# Editing a minibinder against the DnaB-binding domain of DnaG

The target is a bacterial protein containing the DnaB-binding domain of the DNA primase DnaG: MKHSCRNRNAKALRDDEARDFLREQNWREILPQVPDTEILVRVLESDLRPSEAASLNAFMATLSPPDEALVSSWLLQKVPPNAGTMVEKWWLGIRQAVLRRQLEVAQNRIKRPQLSTGDVVNLQKQILDLQEQLHELSEFSPARVADG

The starting design is a minibinder of 69 residues: ERERERFSEEAAYYNAADLTAYLLFGGLSDSTILSALESLSERAERSEDPEFRRELRPIVAAAWRELFQ

Co-folded model of the target and the binder:
């Protein structure tokens, strides 16, 4: 058994802490709007204990063969040592992308020629609400995902 | 504006994949990862499901190549 695991990860959210953080978020509303998040949804719904190989193997057995192959391919990708510090930033980026897509959809819908006056008013309220949410998120992450 | 939209969609996809990988594997030691790969290799060889074997063979082969380095 390894005695020293290098203390580079001392401050980072552990995998169980990251799971708890995400479970407190509105992931049931957000993740279905992002392509290819079904596996993440299943992880958040499961009783998976990440440090236990038997628990991981049981979770993997619930996946379809293409999904299991995809997840298994990530075993070859070494998780960066600072990954625990990135969890909140990764989540914020997902939220921003979903809100920007919803805003784009609403802005395109308001241009349709057959809208009632009530539909236009509702879309305008939706657009303003989405713009406000995006503004609030940008205030909390000045060093978001690098451009590029 | 197109670059902003494209960047946001790609970021969401990669962010979700990174979160998933971290939740599944971020707490595992290198030795536990190797044990999981060995277990996966055994399942792939014993499985009667040809799609399961086909999807996993390249992954198992790549993992074994990494082990020989």
């Amino acid at each position: 058994m390894k005695h020293s695991c290098r203390n580079r990860n001392a401050k980072a959210l552990r995998d169980d802490e990251a799971r708890d953080f995400l479970r407190e978020q509105n992931w049931r509303e957000i993740l279905p709007q992002v392509p290819d998040t079904e596996i993440l949804v299943r992880v958040l719904e499961s009783d998976l204990r990440p440090s236990e190989a038997a628990s991981l193997n049981a979770f993997m057995a619930t996946l379809s063969p293409p999904d299991e192959a995809l997840v298994s391919s990530w075993l070859l990708q070494k998780v960066p040592p600072n990954a625990g510090t990135m969890v909140e930033k990764w989540w914020l980026g997902i939220r921003q992308a979903v809100l920007r897509r919803q805003l784009e959809v609403a802005q395109n819908r308001i241009k349709r020629p057959q809208l009632s006056t009530g539909d236009v008013v509702n879309l305008q309220k939706q657009i303003l609400d989405l713009q406000e949410q995006l503004h609030e998120l940008s205030e909390f992450s000045p060093a978001r995902v690098a451009d590029g | 504006e197109r670059e902003r939209e494209r960047f946001s969609e790609e970021a969401a996809y990669y962010n979700a994949a990174d979160l998933t990988a971290y939740l599944l594997f971020g707490g595992l030691s290198d030795s536990t990862i190797l044990s999981a790969l060995e277990s996966l290799s055994e399942r792939a060889e014993r499985s009667e499901d040809p799609e399961f074997r086909r999807e996993l063979r390249p992954i198992v082969a790549a993992a074994w190549r990494e082990l020989f380095q």

The site on the target is mostly helical. The binder's first helix lies along a hydrophobic surface that includes target Leu22, Val43, Trp74, Val87 and Trp90, while its second and third helices meet the target between Pro65 and Leu75. All structures and effects of edits described here come from computational prediction, not from measurement.

1. What happens when Asp18Ile puts a branched hydrocarbon in the binder's first helix? The modelled interaction gets weaker. Binder Asp18 rests against target Trp90, which might seem a good partner for isoleucine, but the mutant cannot be placed reliably, so no new contacts explain the loss. Asp18 stays.

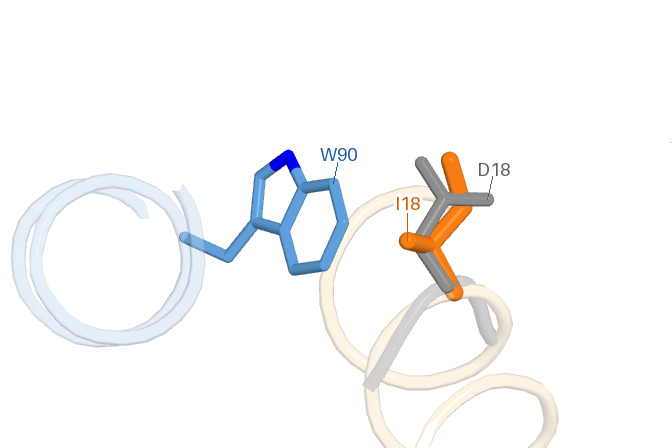
Asp18Ile beside target Trp90, with the old side chain in gray, the new one in orange and the target in blue. Throughout, dashed lines are the polar contacts of just the one model drawn; a bond that most other predictions lack is treated as absent in the text.

2. Does the binder benefit from the aromatic ring of Ala12Phe? No, this mutant is a poorer predicted binder. Binder Ala12 only grazes target Val34, Ile94 and Ala97, and with phenylalanine no dependable binding arrangement emerges. The space may be too small for a ring, and alanine is retained.

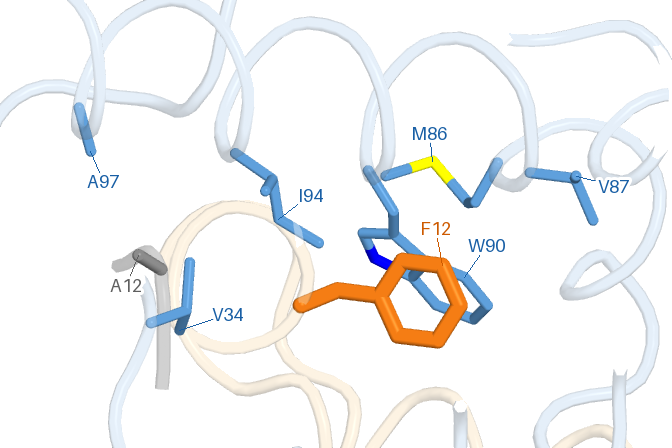
Ala12Phe laid onto the earlier design's pose, near target Val34, Trp90, Ile94 and Ala97.

3. How do Ala21His and Ala36Leu fare together? The modelled interface improves. Binder Ala21 touches target Trp74, whereas histidine also reaches Gln77 and Val79. In the second helix, Leu36 meets target Leu75, where alanine had no consistent partner. Both larger side chains plausibly cover unused surface, though neither can be credited alone. This mutant becomes the best design so far.

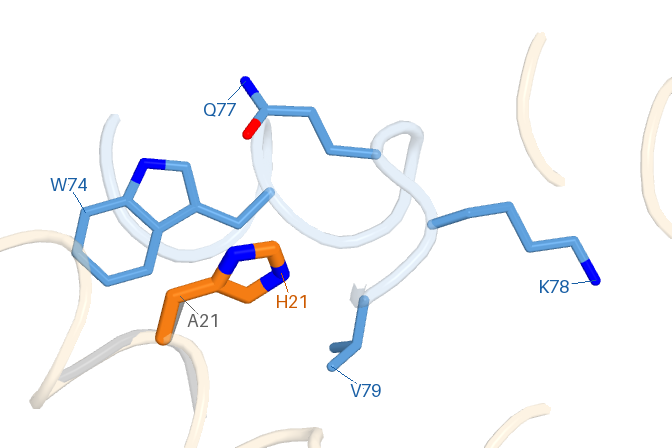
Ala21His with target Trp74, Gln77, Lys78 and Val79.

4. What follows from pairing Asn15Asp with Leu19Ala? The mutant is expected to be a far weaker binder and is dropped. Binder Asn15 hydrogen-bonds to the backbone of target Trp90, and binder Leu19 nestles among target Leu22, Leu40, Val87, Trp90 and Trp91. The mutant has no reliable placement. Aspartate lacks asparagine's side-chain hydrogen-bond donor, and alanine would leave much of the pocket empty, so either edit could be responsible.

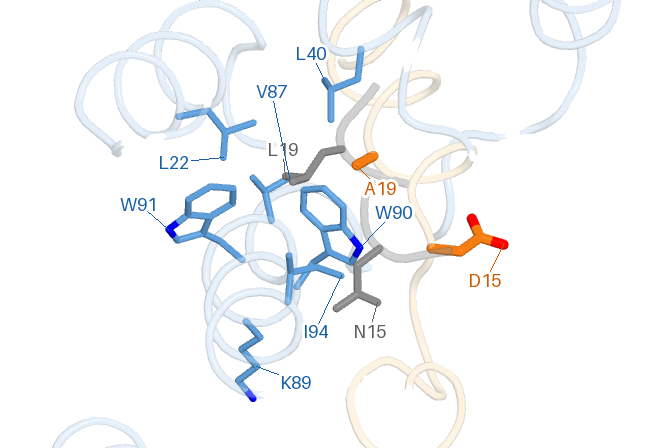
Asn15Asp and Leu19Ala among target Leu22, Leu40, Val87, Trp90, Trp91 and Ile94.

5. Does trading a ring for an acid in Phe7Asp matter? The edit is predicted to be harmless, with no real gain. Binder Phe7 leans on target Arg100, while aspartate makes no lasting contact, despite its complementary charge. That ring contact therefore seems to contribute little. The best design so far keeps Phe7.

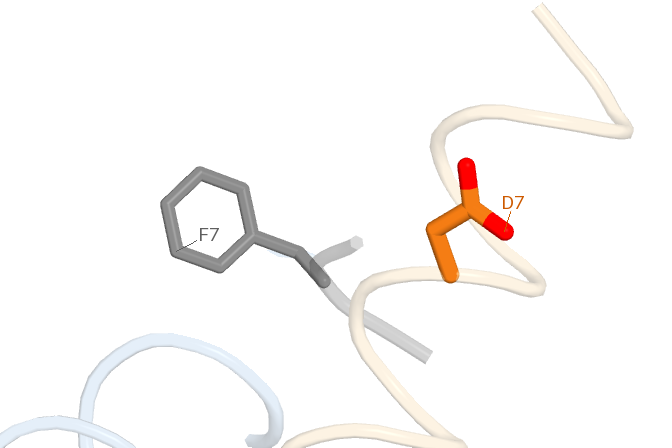
Phe7Asp, with the old binder laid onto the new pose and no target residue close enough to draw.

6. What does trimming a side chain with Thr20Ala do? Predicted binding stays about the same. Binder Thr20 sits against target Ile39 and Trp74, and alanine against Leu40 and Trp74, while binder Leu24 also picks up Trp74. Threonine's hydroxyl appears dispensable, but the edit is not carried forward.

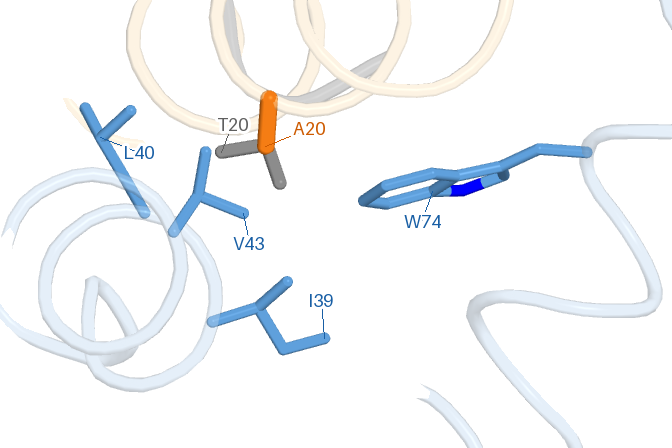
Thr20Ala with target Ile39, Leu40, Val43 and Trp74.

7. How does the design respond to Ala16Tyr with Leu19Ile? The modelled interface deteriorates. Binder Ala16 only skims the target, whereas Tyr16 presses on target Val34, Thr37, Trp90 and Ile94. Binder Ile19, however, keeps only Val87 and Trp90 of leucine's partners. The whole binder shifts, and its Arg4 gains a salt bridge to target Asp36 as its Glu9 loses one to Arg101. Tyrosine's bulk or isoleucine's different branching may prevent deep seating. Neither edit is kept.

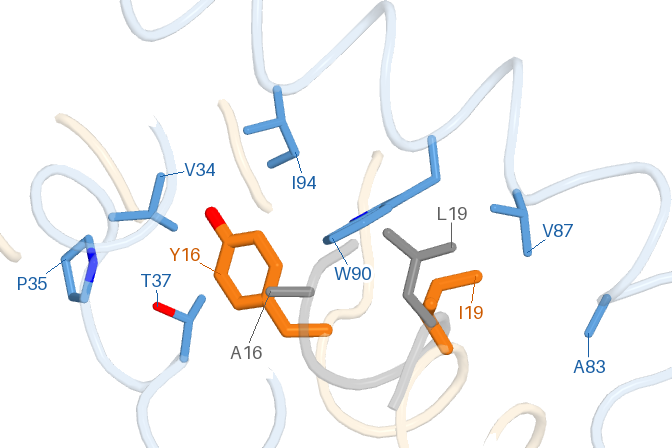
Ala16Tyr and Leu19Ile near target Val34, Thr37, Val87, Trp90 and Ile94.

8. What about Arg4Lys together with Leu24Gln? The modelled interaction gets much weaker, and the pair is discarded. Binder Arg4 has no regular partner, but Leu24 lies against target Val43, Phe59 and Val71. The mutant's position on the target is uncertain. A polar amide in that hydrophobic patch is the likelier cause, although the edits are not tested separately.

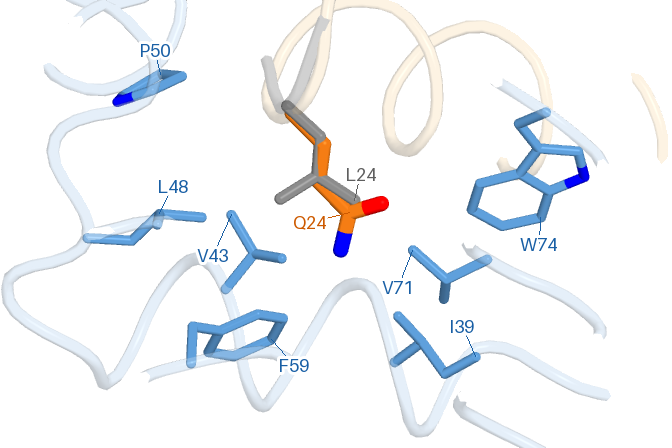
Leu24Gln with target Val43, Phe59, Val71 and Trp74.

9. Do the rings of Leu40Tyr and Ile59Phe make a difference? Hardly any, as predicted binding holds level. Binder Leu40 touches the target only lightly, while Tyr40 hydrogen-bonds to target Glu68 and Ser72. In the third helix, Phe59 keeps isoleucine's contact with target Ser73 but loses Ser72. Gains and losses may cancel, or the new bonds may merely replace bonds to water. The best design so far is unchanged.

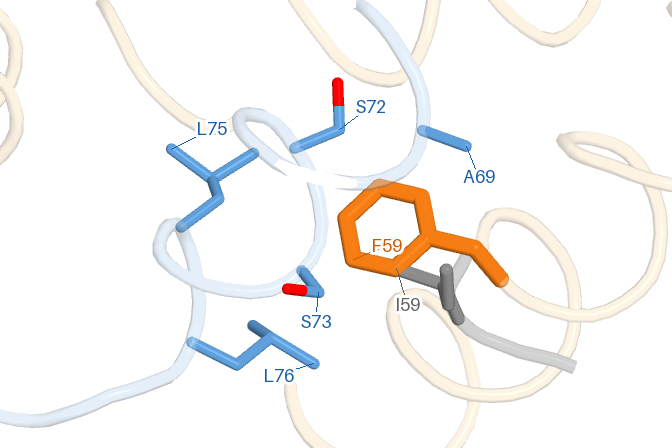
Ile59Phe beside target Ala69, Ser72, Ser73 and Leu76.

10. What is the effect of removing a hydroxyl with Tyr13Phe? It is predicted to be harmless. Either ring lies against target Asp36, suggesting that this contact does not need the hydroxyl. Binder Leu36 loses touch with target Leu75 at no evident overall cost. Tyr13 remains.

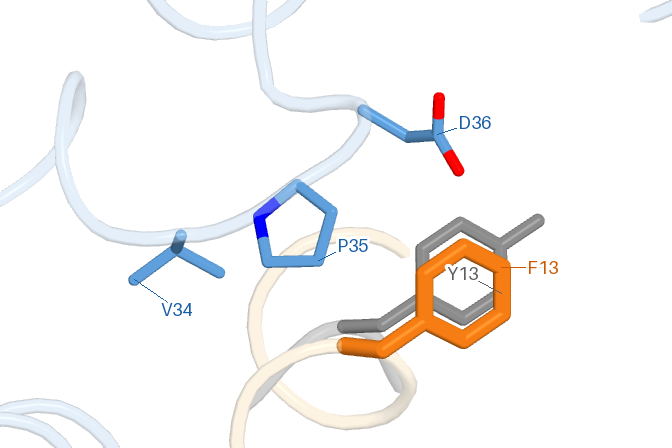
Tyr13Phe with target Val34, Pro35 and Asp36.

11. Where do Ala16Val and Leu56Met lead? They give a better predicted binder. Binder Val16 packs against target Thr37, Leu40 and Ile94, which alanine only brushed. Binder Met56 settles on target Ala69 and Ser72, where leucine scarcely reached Ser72. A little extra bulk or reach may close gaps at both sites, though the share of each is unknown. Both edits join the best design so far.

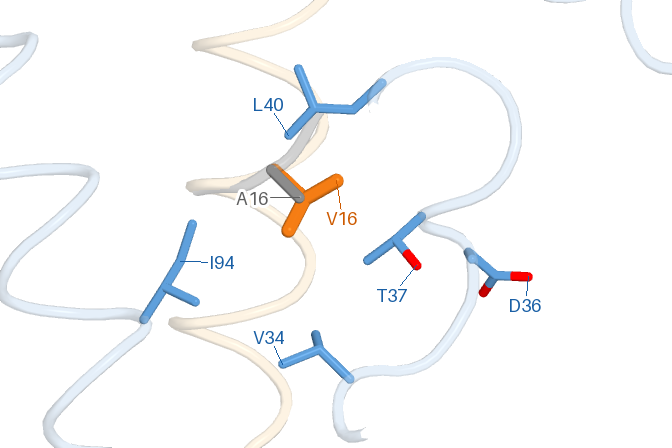
Ala16Val among target Thr37, Leu40 and Ile94.

12. How does Thr20Phe combined with Arg43His turn out? The modelled interface deteriorates sharply, with no trustworthy placement of the binder. Phenylalanine may crowd target Ile39 and Trp74, where binder Thr20 fits. Histidine, shorter and mostly neutral, is also unlikely to preserve the salt bridge from binder Arg43 to target Glu68. Both edits are set aside.

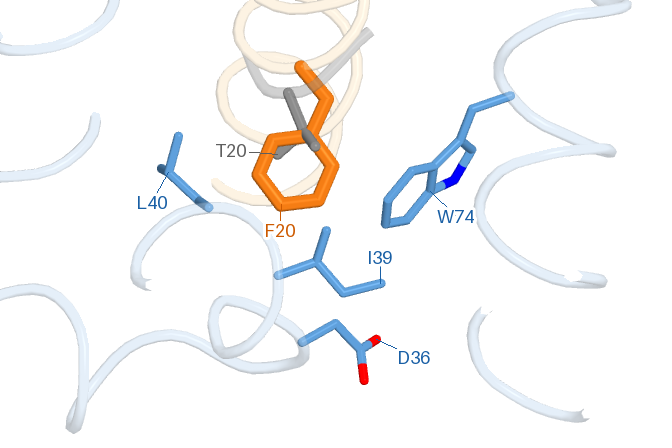
Thr20Phe near target Asp36, Ile39, Leu40 and Trp74.

13. And what does Thr20Tyr do on its own? This mutant is expected to be a weaker binder. Tyrosine keeps target Ile39 and Trp74, adds Leu40 and hydrogen-bonds to Trp74, yet binder Leu24 loses target Val71. Since alanine is tolerated here and both mutants with a ring fare worse, the position probably has limited room, whatever contacts a ring adds. Thr20 stays.

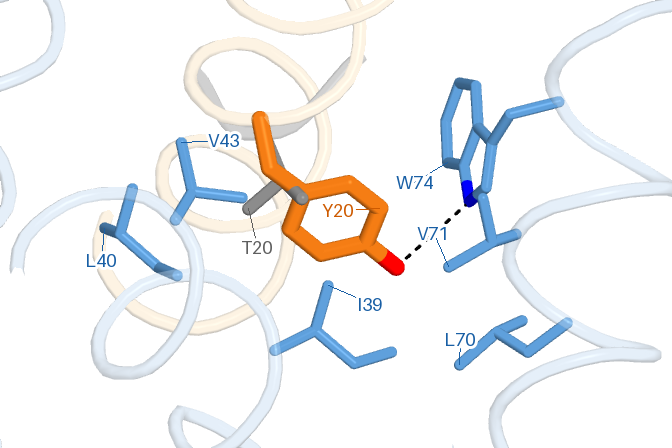
Thr20Tyr with target Ile39, Leu40, Val71 and Trp74.

14. What comes of Glu9Phe plus Leu37Gly? The pair is predicted to be harmful and is not adopted. Binder Glu9 is at the edge of contact with target Arg101, while Phe9 lies against Val34, Pro35 and Arg101. Binder Gly37, however, gives up leucine's hold on target Leu75. That loss, along with glycine's tendency to loosen helices, may outweigh anything the ring offers.

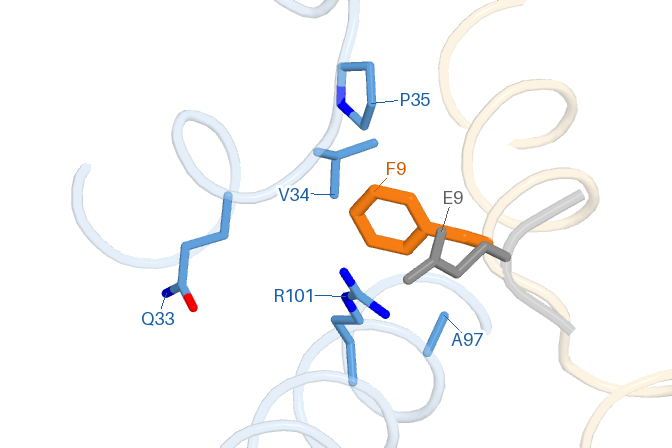
Glu9Phe beside target Val34, Pro35 and Arg101.

15. Does replacing a charge near the binder's end with Glu66Leu change anything? Yes, the modelled interaction gets stronger. The local contact does not explain it, since leucine touches target Leu76 less than glutamate did. Elsewhere, binder Ala17, Leu37 and Glu55 gain target Trp74, Leu76 and Pro65 respectively, while other contacts lapse, so a subtle resettling is possible. This is now the best design so far.

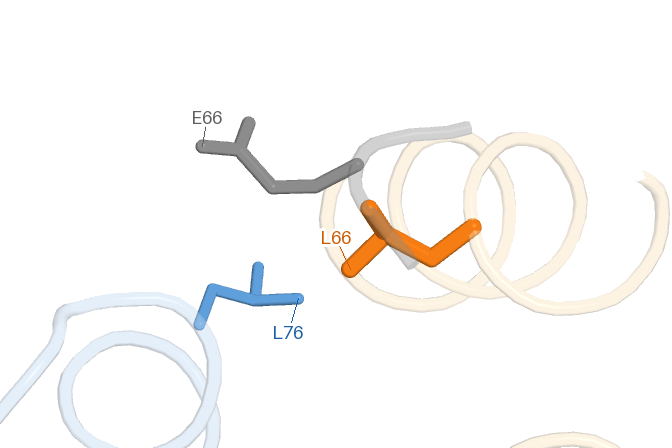
Glu66Leu next to target Leu76.

16. What do Thr32Val and Glu55Gln bring? The mutant is expected to bind about as well as before. Binder Val32 meets target Ala53 more fully than threonine did, and Gln55 exchanges glutamate's partners, target Pro65 and Pro66, for Ala69. Binder Ser35 gains a hydrogen bond to target Asn57, but binder Phe25 loses target Leu56 and Met60. These changes may offset each other, and the pair is left out.

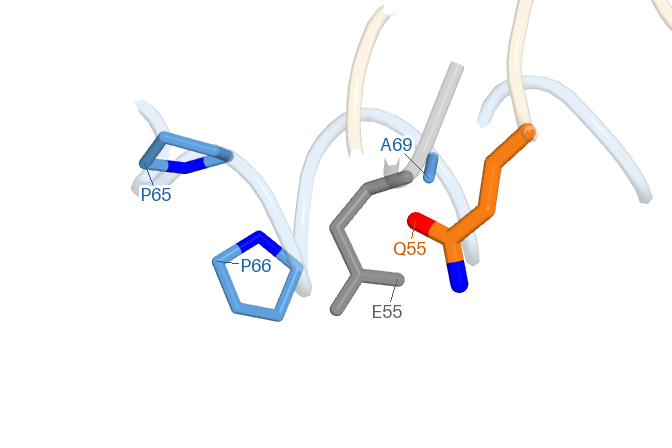
Glu55Gln with target Pro65, Pro66 and Ala69.

The best design overall is mutant 15, a far better predicted binder than the start, carrying Ala16Val, Ala21His, Ala36Leu, Leu56Met and Glu66Leu: ERERERFSEEAAYYNVADLTHYLLFGGLSDSTILSLLESLSERAERSEDPEFRREMRPIVAAAWRLLFQ

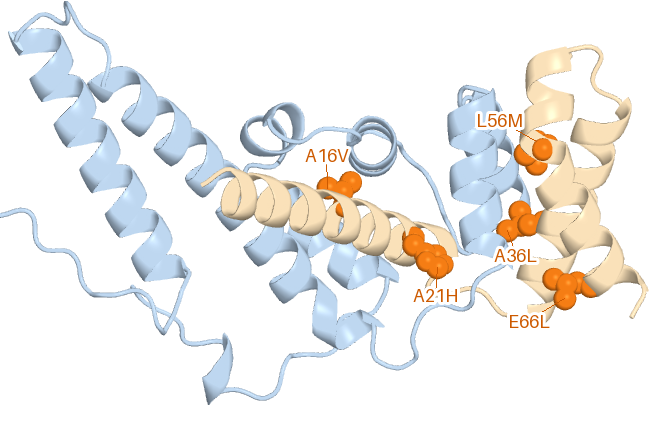
The whole final complex, with the target in pale blue, the binder in pale orange and the side chains that differ from the start as orange spheres.

For this target, the predictions favor a first helix with a closely fitted, largely hydrophobic face. Binder Leu19 belongs in the pocket of target Leu22, Val87, Trp90 and Trp91, and binder Leu24 against target Val43 and Phe59. Binder Tyr22, Leu23 and Phe25 extend this face, although no edit tests them. Around it, the favored binder residues are Asn15 and Asp18 at target Trp90, a compact Val16, a small side chain at 20, and His21, which hydrogen-bonds to the backbone of target Trp74.

On the binder's other helices, the predictions favor leucines at 36 and 37 over target Leu75, Arg43 opposite target Glu68, Met56 by target Ala69 and Ser72, and leucine over glutamate at 66. They argue against rings at binder positions 12 and 20 and isoleucine at 18. Less certainly, because those edits come in pairs, they also disfavor aspartate at 15, tyrosine at 16, a smaller or reshaped residue at 19, a polar one at 24 and glycine at 37.